Engineer: The target is a DUF86 domain-containing protein from a Leptospiraceae bacterium: MKGNPSDKLRIEHALGAISEIESFVSGKDYEAYNSDSMLKSACMHQLAIIGDAFANINKKTKEEYSSVDWKGFIGLRIRVVHVYFDIDYRLVWEIIQNELPELKNQLLEIYNSYLV

The starting design is a 78-residue minibinder: HLTRREIRALIRRKIRQLKAYLANLHARLAAAVAEQPVADANGETDVDAAGNKLWIKVFREAIKSVQQEIAENESLLQ

The predicted pose of the binder on its target:
């Protein structure tokens, strides 16, 4: 895509990815998640979509909403690898359960700023 | 069908695995904390320090969760 799309579109993509993850893990505990390789792959794909969206957010927007850890989510794929390129799925599960709800609220605040 | 001895052996193996994972988490936390923002000539810090804030939190939470799981498994051996 030539040029940068609007930050609003990138926020919508990230919110959509969070919504997909919520749907994928709905009603599941860690054991159900960890035993399902397709589910784990689907969740990682959606987390990568969030990172890609954030990489394309304008620097001024990131500075305005600096409470969001933009770089933390961009770098997620590297941080969740613990040994021999193995993904630390226990850590991925913790991020989904403990960090995505806060991120969702932060992104909704940004998204709502576009509705005026 | 597993004997009591076999069940206890499985619990001990789980504890060893959790302790190895805990050591790995501690090492990853220490690395994230050791990354220090360095102010440049304009007094600005490296933006990569913001990326570490999430991961310091995440590693600390994971450490607490693993420590609790170790304690729970150890209580099963009482």
């Amino acid at each position: 895509m030539k040029g940068n799309p609007s930050d609003k579109l990138r926020i919508e993509h990230a919110l959509g990815a969070i919504s997909e993850i919520e749907s994928f893990v709905s009603g599941k505990d860690y054991e159900a998640y960890n035993s399902d390789s397709m589910l784990k792959s689907a969740c990682m794909h959606q987390l990568a979509i969030i990172g890609d969206a954030f990489a394309n957010i304008n620097k001024k927007t990131k500075e305005e909403y600096s409470s969001v850890d933009w770089k933390g989510f961009i770098g997620l794929r590297i941080r969740v690898v613990h040994v021999y390129f193995d993904i630390d799925y226990r850590l991925v599960w913790e991020i989904i359960q403990n960090e995505l709800p806060e991120l969702k609220n932060q992104l909704l605040e940004i998204y709502n700023s576009y509705l005026v | 069908h597993l004997t009591r001895r076999e069940i206890r052996a499985l619990i001990r193996r789980k504890i060893r695995q959790l302790k190895a994972y805990l050591a790995n988490l501690h090492a990853r936390l220490a690395a994230a904390v050791a990354e220090q923002p360095v102010a440049d000539a304009n007094g600005e810090t490296d933006v990569d320090a913001a990326g570490n804030k999430l991961w310091i939190k995440v590693f600390r939470e994971a450490i607490k969760s693993v420590q609790q799981e170790i304690a729970e498994n150890e209580s099963l051996l009482q």

How does it sit?

Analyst: Every structure here, and every gain, loss or lack of change, is a computed estimate rather than a measurement. Two binder helices meet a mostly helical site. From the second, L54, W55, V58 and F59 cover a largely nonpolar patch that includes target F73, L76, L91 and I95. Polar contacts surround it: binder E35 and N52 engage target R79, binder Y21 and R28 reach target D88, binder K57 pairs with target E99 and E102, and binder S65 and E69 meet target R90.

Engineer: Each trial is compared with the parent sequence, the best design up to that point. What does V47E/F59L do?

Analyst: The modelled interface improves, and this becomes the parent sequence. In the second helix, L59 touches target L91 just as the phenylalanine does, while E47 gives up valine's faint contact with target K71. Binder S65 gains a hydrogen bond to target E94, but binder R28 and W55 lose theirs to the target backbone. These shifts don't clearly explain the gain or single out either substitution.

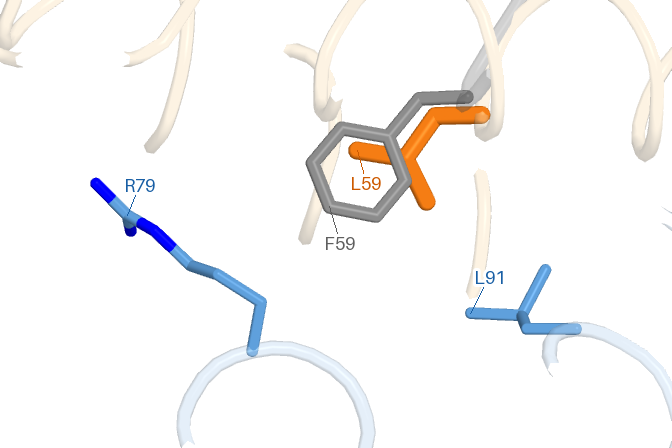
F59L beside target R79 and L91, with the old side chain gray, the new one orange and target residues blue. Throughout, dashed lines are the polar contacts of just the one model drawn; the description keeps to bonds found in a majority of the models.

Engineer: What about L54N?

Analyst: The modelled interface deteriorates sharply. Leucine lies against target G72, F73 and E99, whereas asparagine touches only target D69. Binder E35 and N52 also let go of target R79. A small polar amide is probably a poor cover for the nonpolar surface around the target's F73.

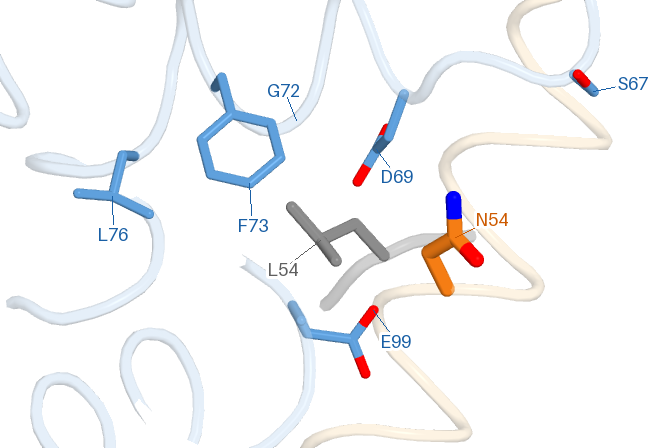
L54N with target D69, G72, F73, L76 and E99.

Engineer: And N52Q/W55H?

Analyst: It deteriorates here. The longer Q52 loses asparagine's hydrogen bond to target R79. H55 still touches that arginine but lacks tryptophan's reach to target V80 and L91. Either the lost bond or the smaller, more polar ring could be responsible.

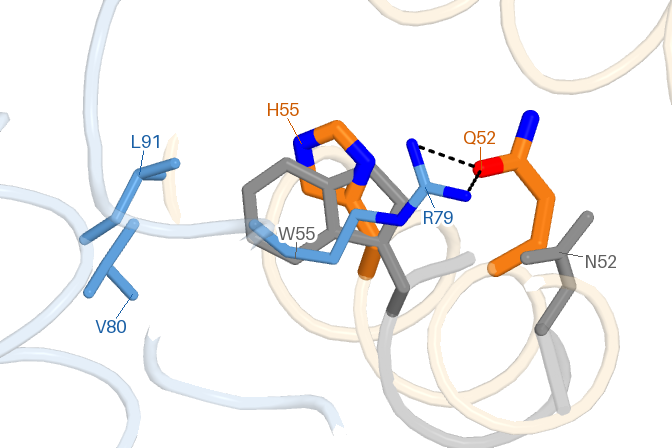
N52Q/W55H near target R79, V80 and L91.

Engineer: How does K53T/L54Y fare?

Analyst: The result is a large deterioration in the modelled interface. T53 drops a marginal contact with target D69. Y54 keeps leucine's neighbours, target G72, F73 and E99, but the backbone hydrogen bond to target D69 goes, as does binder E35's salt bridge to target R79. The ring may fit awkwardly, though its effect can't be separated from threonine's.

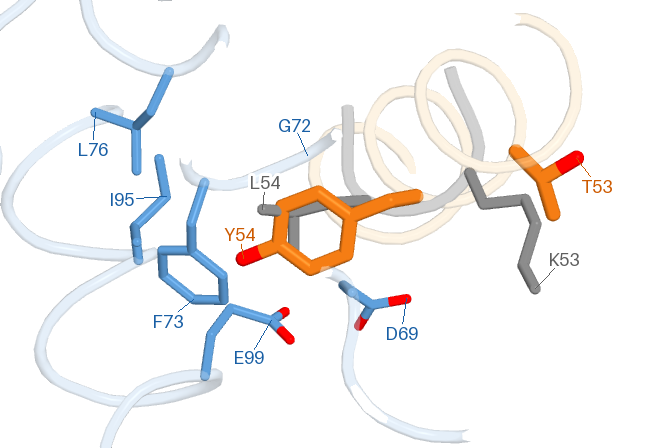
K53T/L54Y near target D69, G72, F73 and E99.

Engineer: What happens with V58Y?

Analyst: The modelled interface deteriorates severely, and the binder has no reliable predicted placement. Valine sits against target I95 and E99 in the middle of the site, where there is plausibly too little room for tyrosine.

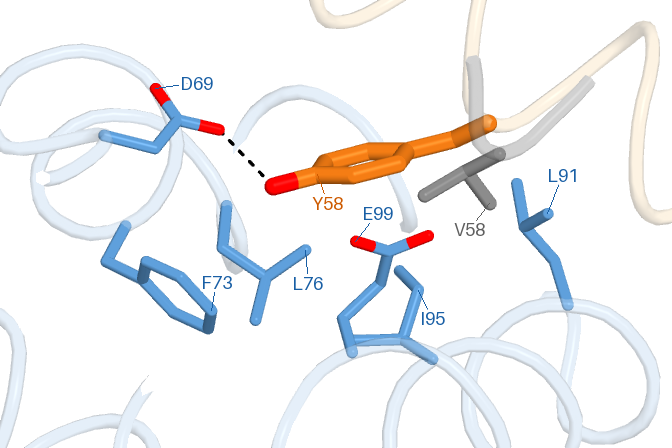
V58Y among target F73, L76, L91, I95 and E99.

Engineer: And A62M, one turn along the helix?

Analyst: This brings a steep deterioration. Alanine only grazes target L91 and E94, while methionine presses against both and against target R90. Binder S65 loses its hydrogen bonds to target R90 and E94, suggesting that the added bulk disturbs the neighbouring polar contacts.

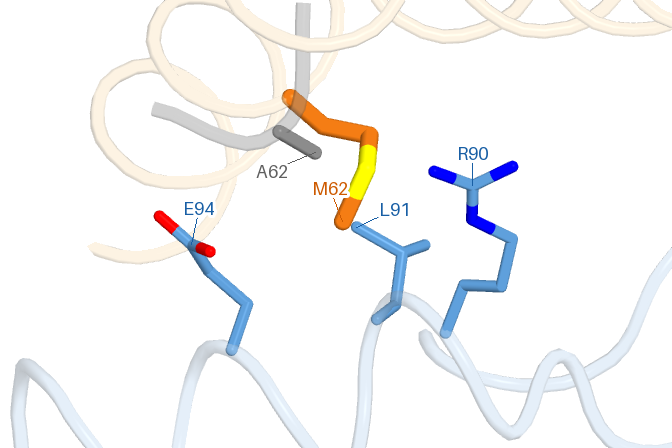
A62M beside target R90, L91 and E94.

Engineer: What does K53Y give?

Analyst: A deterioration in the modelled interface. Lysine and tyrosine both just brush target D69, and elsewhere binder S65 loses its bond to target E94. Removing a positive charge near an aspartate might matter, but the contacts explain little.

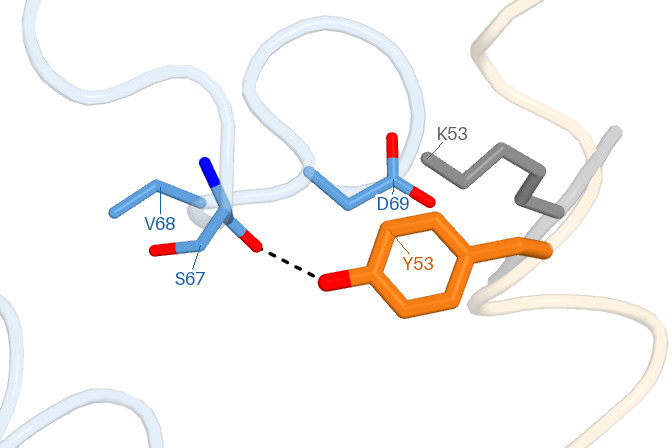
K53Y near target S67, V68 and D69.

Engineer: How about R28Y/S65W?

Analyst: The modelled interface deteriorates heavily. In the first helix, Y28 keeps arginine's hydrogen bond to target H82 but cannot form its salt bridge with target D88. W65 rests on target R90 in place of serine's hydrogen bonds to target R90 and E94, and binder E69 loses its salt bridge. Both substitutions trade polar pairing for aromatic bulk, so either may contribute.

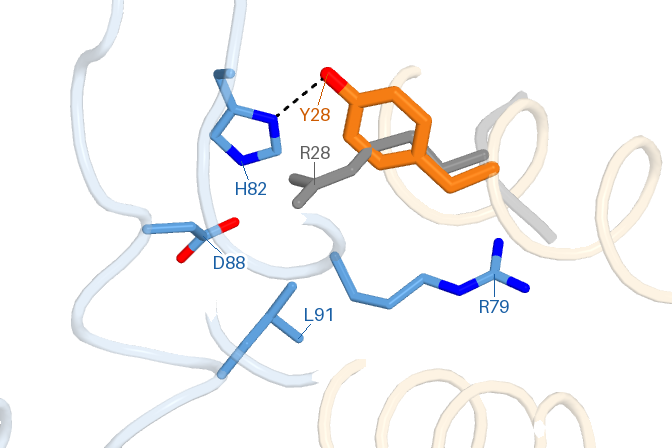
R28Y with target R79, H82, D88 and L91.

Engineer: What comes of L18A/R28H/N52L?

Analyst: The modelled interface deteriorates. A18 gives up a light touch on target R90. H28 moves to target Y84, leaving target H82 and the D88 salt bridge, and L52 lies against target R79 without hydrogen bonding. The lost polar contacts are a likely cause, though no substitution is isolated.

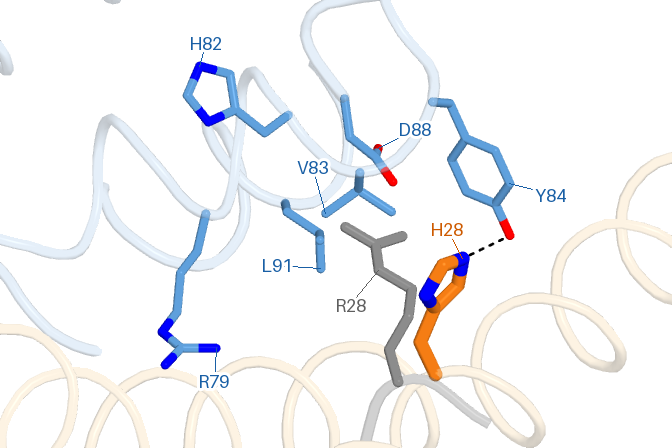
R28H near target H82, Y84 and D88.

Engineer: And L25M in the first helix?

Analyst: That makes the modelled interface deteriorate. Both side chains contact target L91. Around target R90, binder S65 loses a hydrogen bond and binder V66 gains a contact. Branched leucine may fit better than flexible methionine, but the contacts give no clear reason.

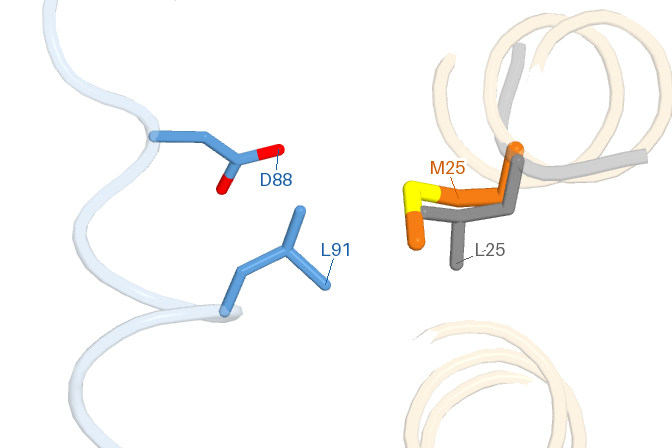
L25M beside target D88 and L91.

Engineer: What is the effect of W55E?

Analyst: A large deterioration. Glutamate touches target R79 without forming a salt bridge, and tryptophan's contacts with target V80 and L91 vanish. Binder E35 and N52 lose their bonds to that arginine too. This spot appears to need nonpolar surface, despite the positive charge nearby.

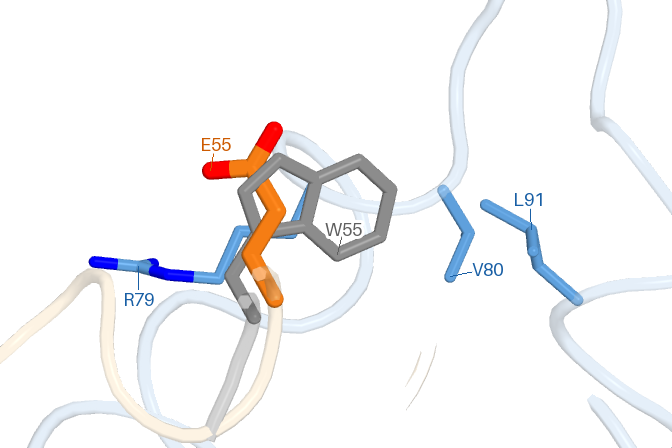
W55E with target R79, V80 and L91.

Engineer: How does K57R/E61Y turn out?

Analyst: The modelled interface improves, and both substitutions are carried forward. R57 keeps the salt bridge to target E99 and exchanges target E102 for D69. Binder E61 sits uncomfortably near target E99, two negative charges together, whereas Y61 hydrogen bonds to it and lies along target E94 and N98. Replacing repulsion with contact plausibly helps, though the credit belongs to the pair.

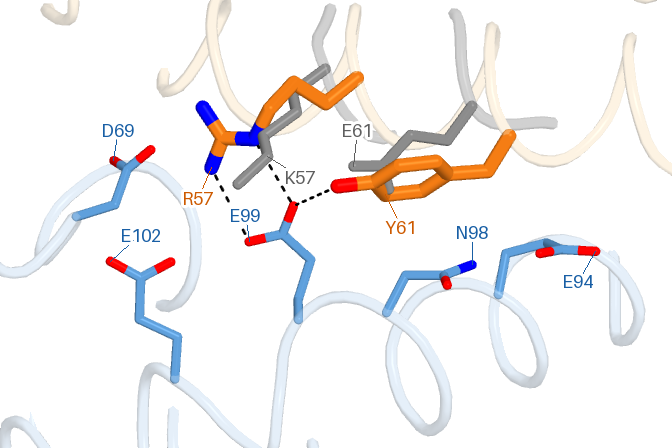
K57R/E61Y facing target D69, E94, N98, E99 and E102.

Engineer: What about D48S?

Analyst: The modelled interface is essentially unchanged, so the parent sequence keeps D48. Serine removes a negative charge near target D69 but makes no lasting contact itself, while binder E47 settles against target K71. That repulsion seems to cost little.

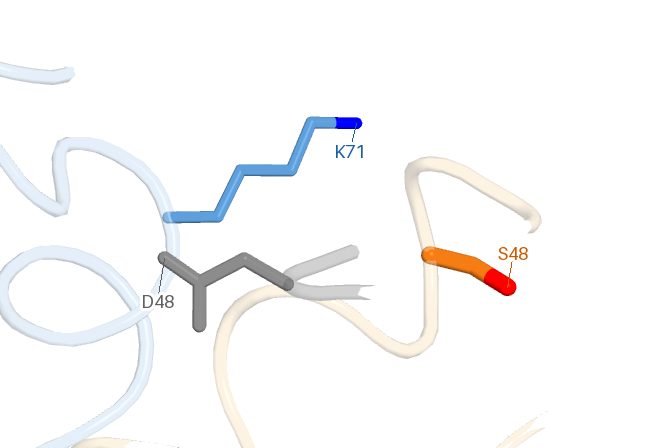
D48S near target K71, with the old binder laid onto the new pose.

Engineer: And P37A/W55F/E69I?

Analyst: With these the modelled interface improves, giving a new parent sequence. Position 37, in the first helix, stays clear of the target, though alanine generally suits a helix better than proline. F55 keeps the contact with target R79 but loses V80 and L91. Binder I69 gives up a salt bridge with target R90 and also removes a repulsion from target E31. With so many contacts lost, the source of the gain is uncertain.

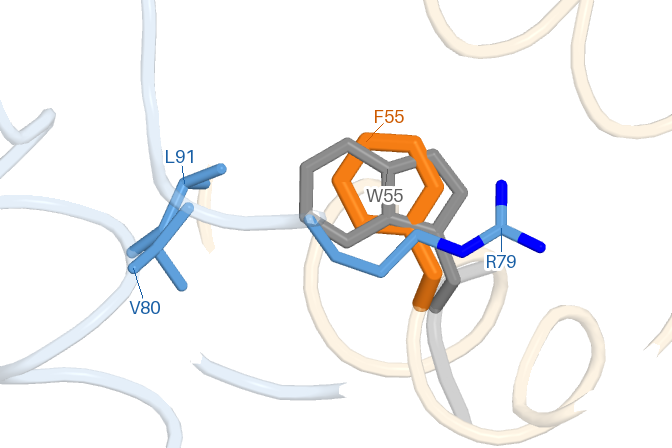
W55F beside target R79, V80 and L91.

Engineer: What does Y61I do?

Analyst: The modelled interface deteriorates. Isoleucine still touches target E94 and N98 but loses both the contact and the hydrogen bond with target E99. As neither residue is charged, tyrosine's reach and hydroxyl seem to offer something beyond relief from repulsion.

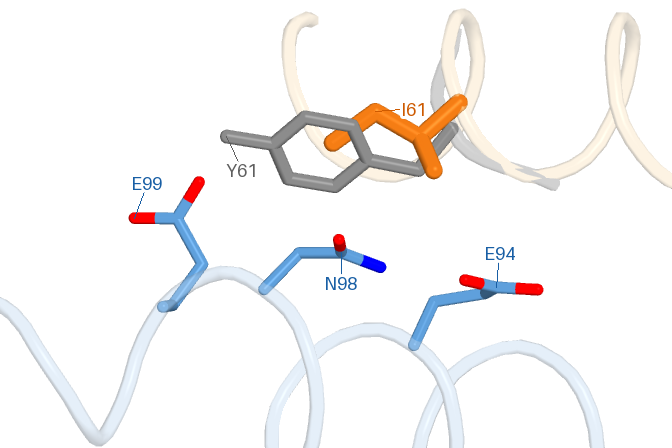
Y61I with target E94, N98 and E99.

Engineer: How about T45D, in the loop between the helices?

Analyst: It improves the modelled interface and joins the parent sequence. Threonine makes no persistent contact, while D45 hydrogen bonds to target K71 through backbone. Binder D48 now forms a salt bridge with target R79, binder E47 reaches target I74, and binder L54 gains target L76 while losing its backbone bond to target D69. The benefit may come from this whole region reseating.

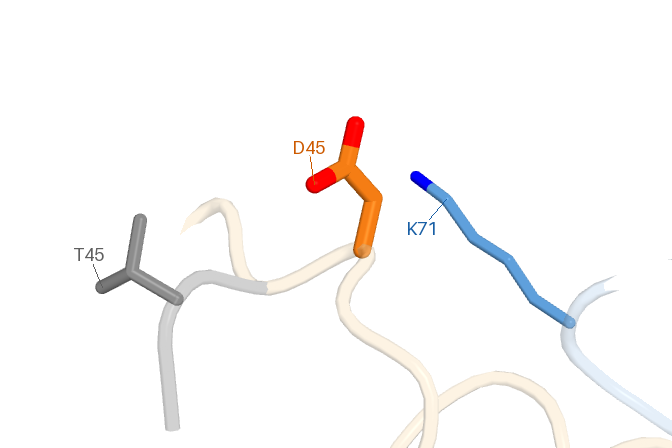
T45D near target K71, with the old binder laid onto the new pose.

Engineer: What happens with D46Y/E47D/A62Y?

Analyst: The modelled interface deteriorates drastically, leaving no dependable pose to inspect. In the parent sequence, D46 skims target K71, E47 lies against target K71 and I74, and A62 sits close to target R90, L91 and E94. Crowding at 62 would fit the methionine result, but the other substitutions may contribute.

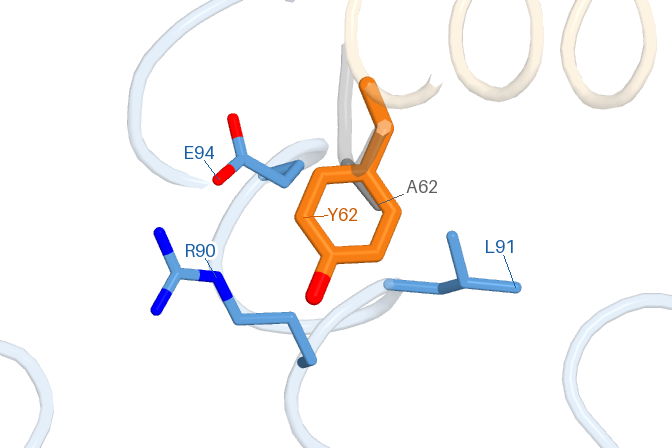
A62Y beside target R90, L91 and E94.

Engineer: And D48K/F55Q?

Analyst: The outcome is a deterioration. K48 loses aspartate's salt bridge and backbone hydrogen bond to target R79. Q55 only grazes that arginine and misses target L91, both of which F55 contacts in the current parent sequence. Binder E35 and N52 disengage as well, so the pair probably undoes the network around the target's R79.

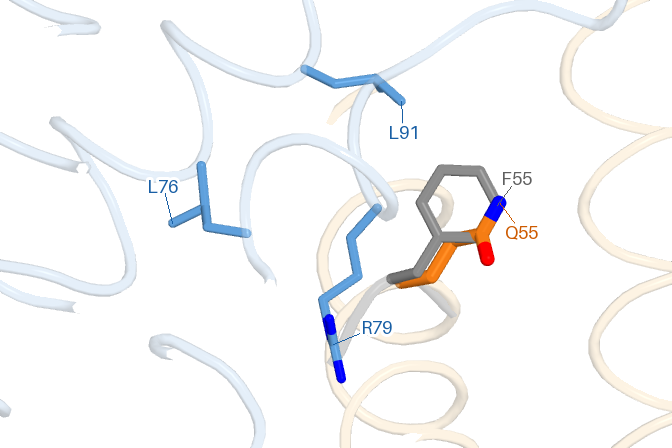
F55Q near target L76, R79 and L91.

Engineer: What does Y21R give?

Analyst: The modelled interface deteriorates. Tyrosine hydrogen bonds to target D88 and rests against target D88 and R90. Arginine makes a salt bridge with the aspartate but brings positive charge close to target R90, which may outweigh the attraction.

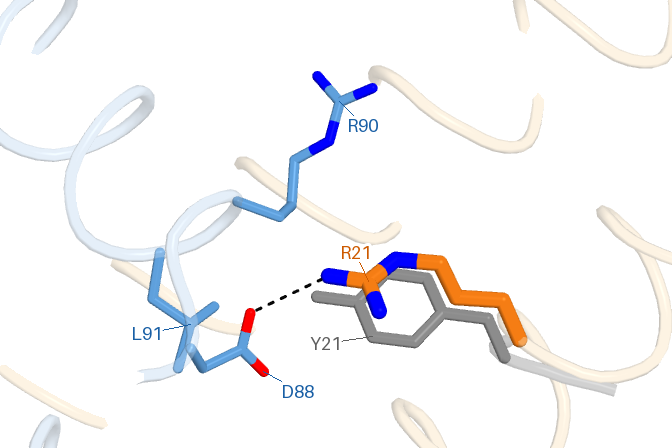
Y21R with target D88, R90 and L91.

Engineer: Which design is best overall?

Analyst: The one carrying P37A/T45D/V47E/W55F/K57R/F59L/E61Y/E69I. Its modelled interface is confidently predicted and greatly improved over the start, though real binding is unknown.

Its sequence is: HLTRREIRALIRRKIRQLKAYLANLHARLAAAVAEQAVADANGEDDEDAAGNKLFIRVLRYAIKSVQQIIAENESLLQ

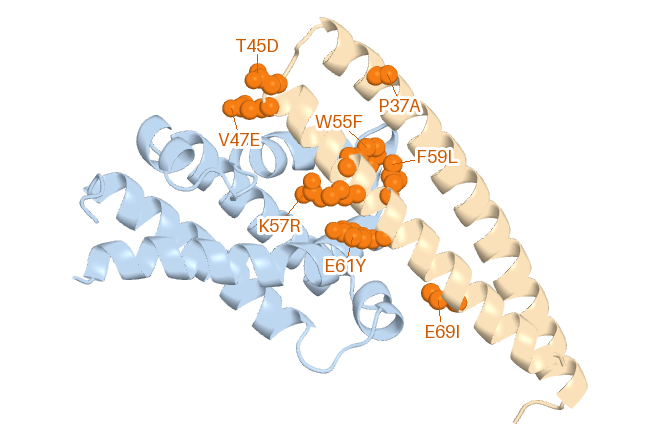
The final complex, with the target pale blue, the binder pale orange and side chains that differ from the start as orange spheres.

Engineer: So what does this target want from a binder?

Analyst: The predictions favor a closely fitted nonpolar centre: binder L54 against target F73 and L76, an aromatic at 55 against target R79 and L91, compact V58 against target L91 and I95, and leucines at 25 and 59. Position 62 does best small.

Around that centre they favor matched polar partners. Binder E35, D48 and N52 surround target R79, and the loop's D45 meets target K71. Binder Y21 and R28 hold target D88, while binder R57, Y61 and S65 face the target's acidic D69, E94 and E99.

They disfavor polar replacements at 54 and 55, bulk at 58 and 62, and positive charge at 21. Designs that drop the salt bridge from 28 or the hydrogen bond from 52 also fare worse, although those losses always accompany other changes.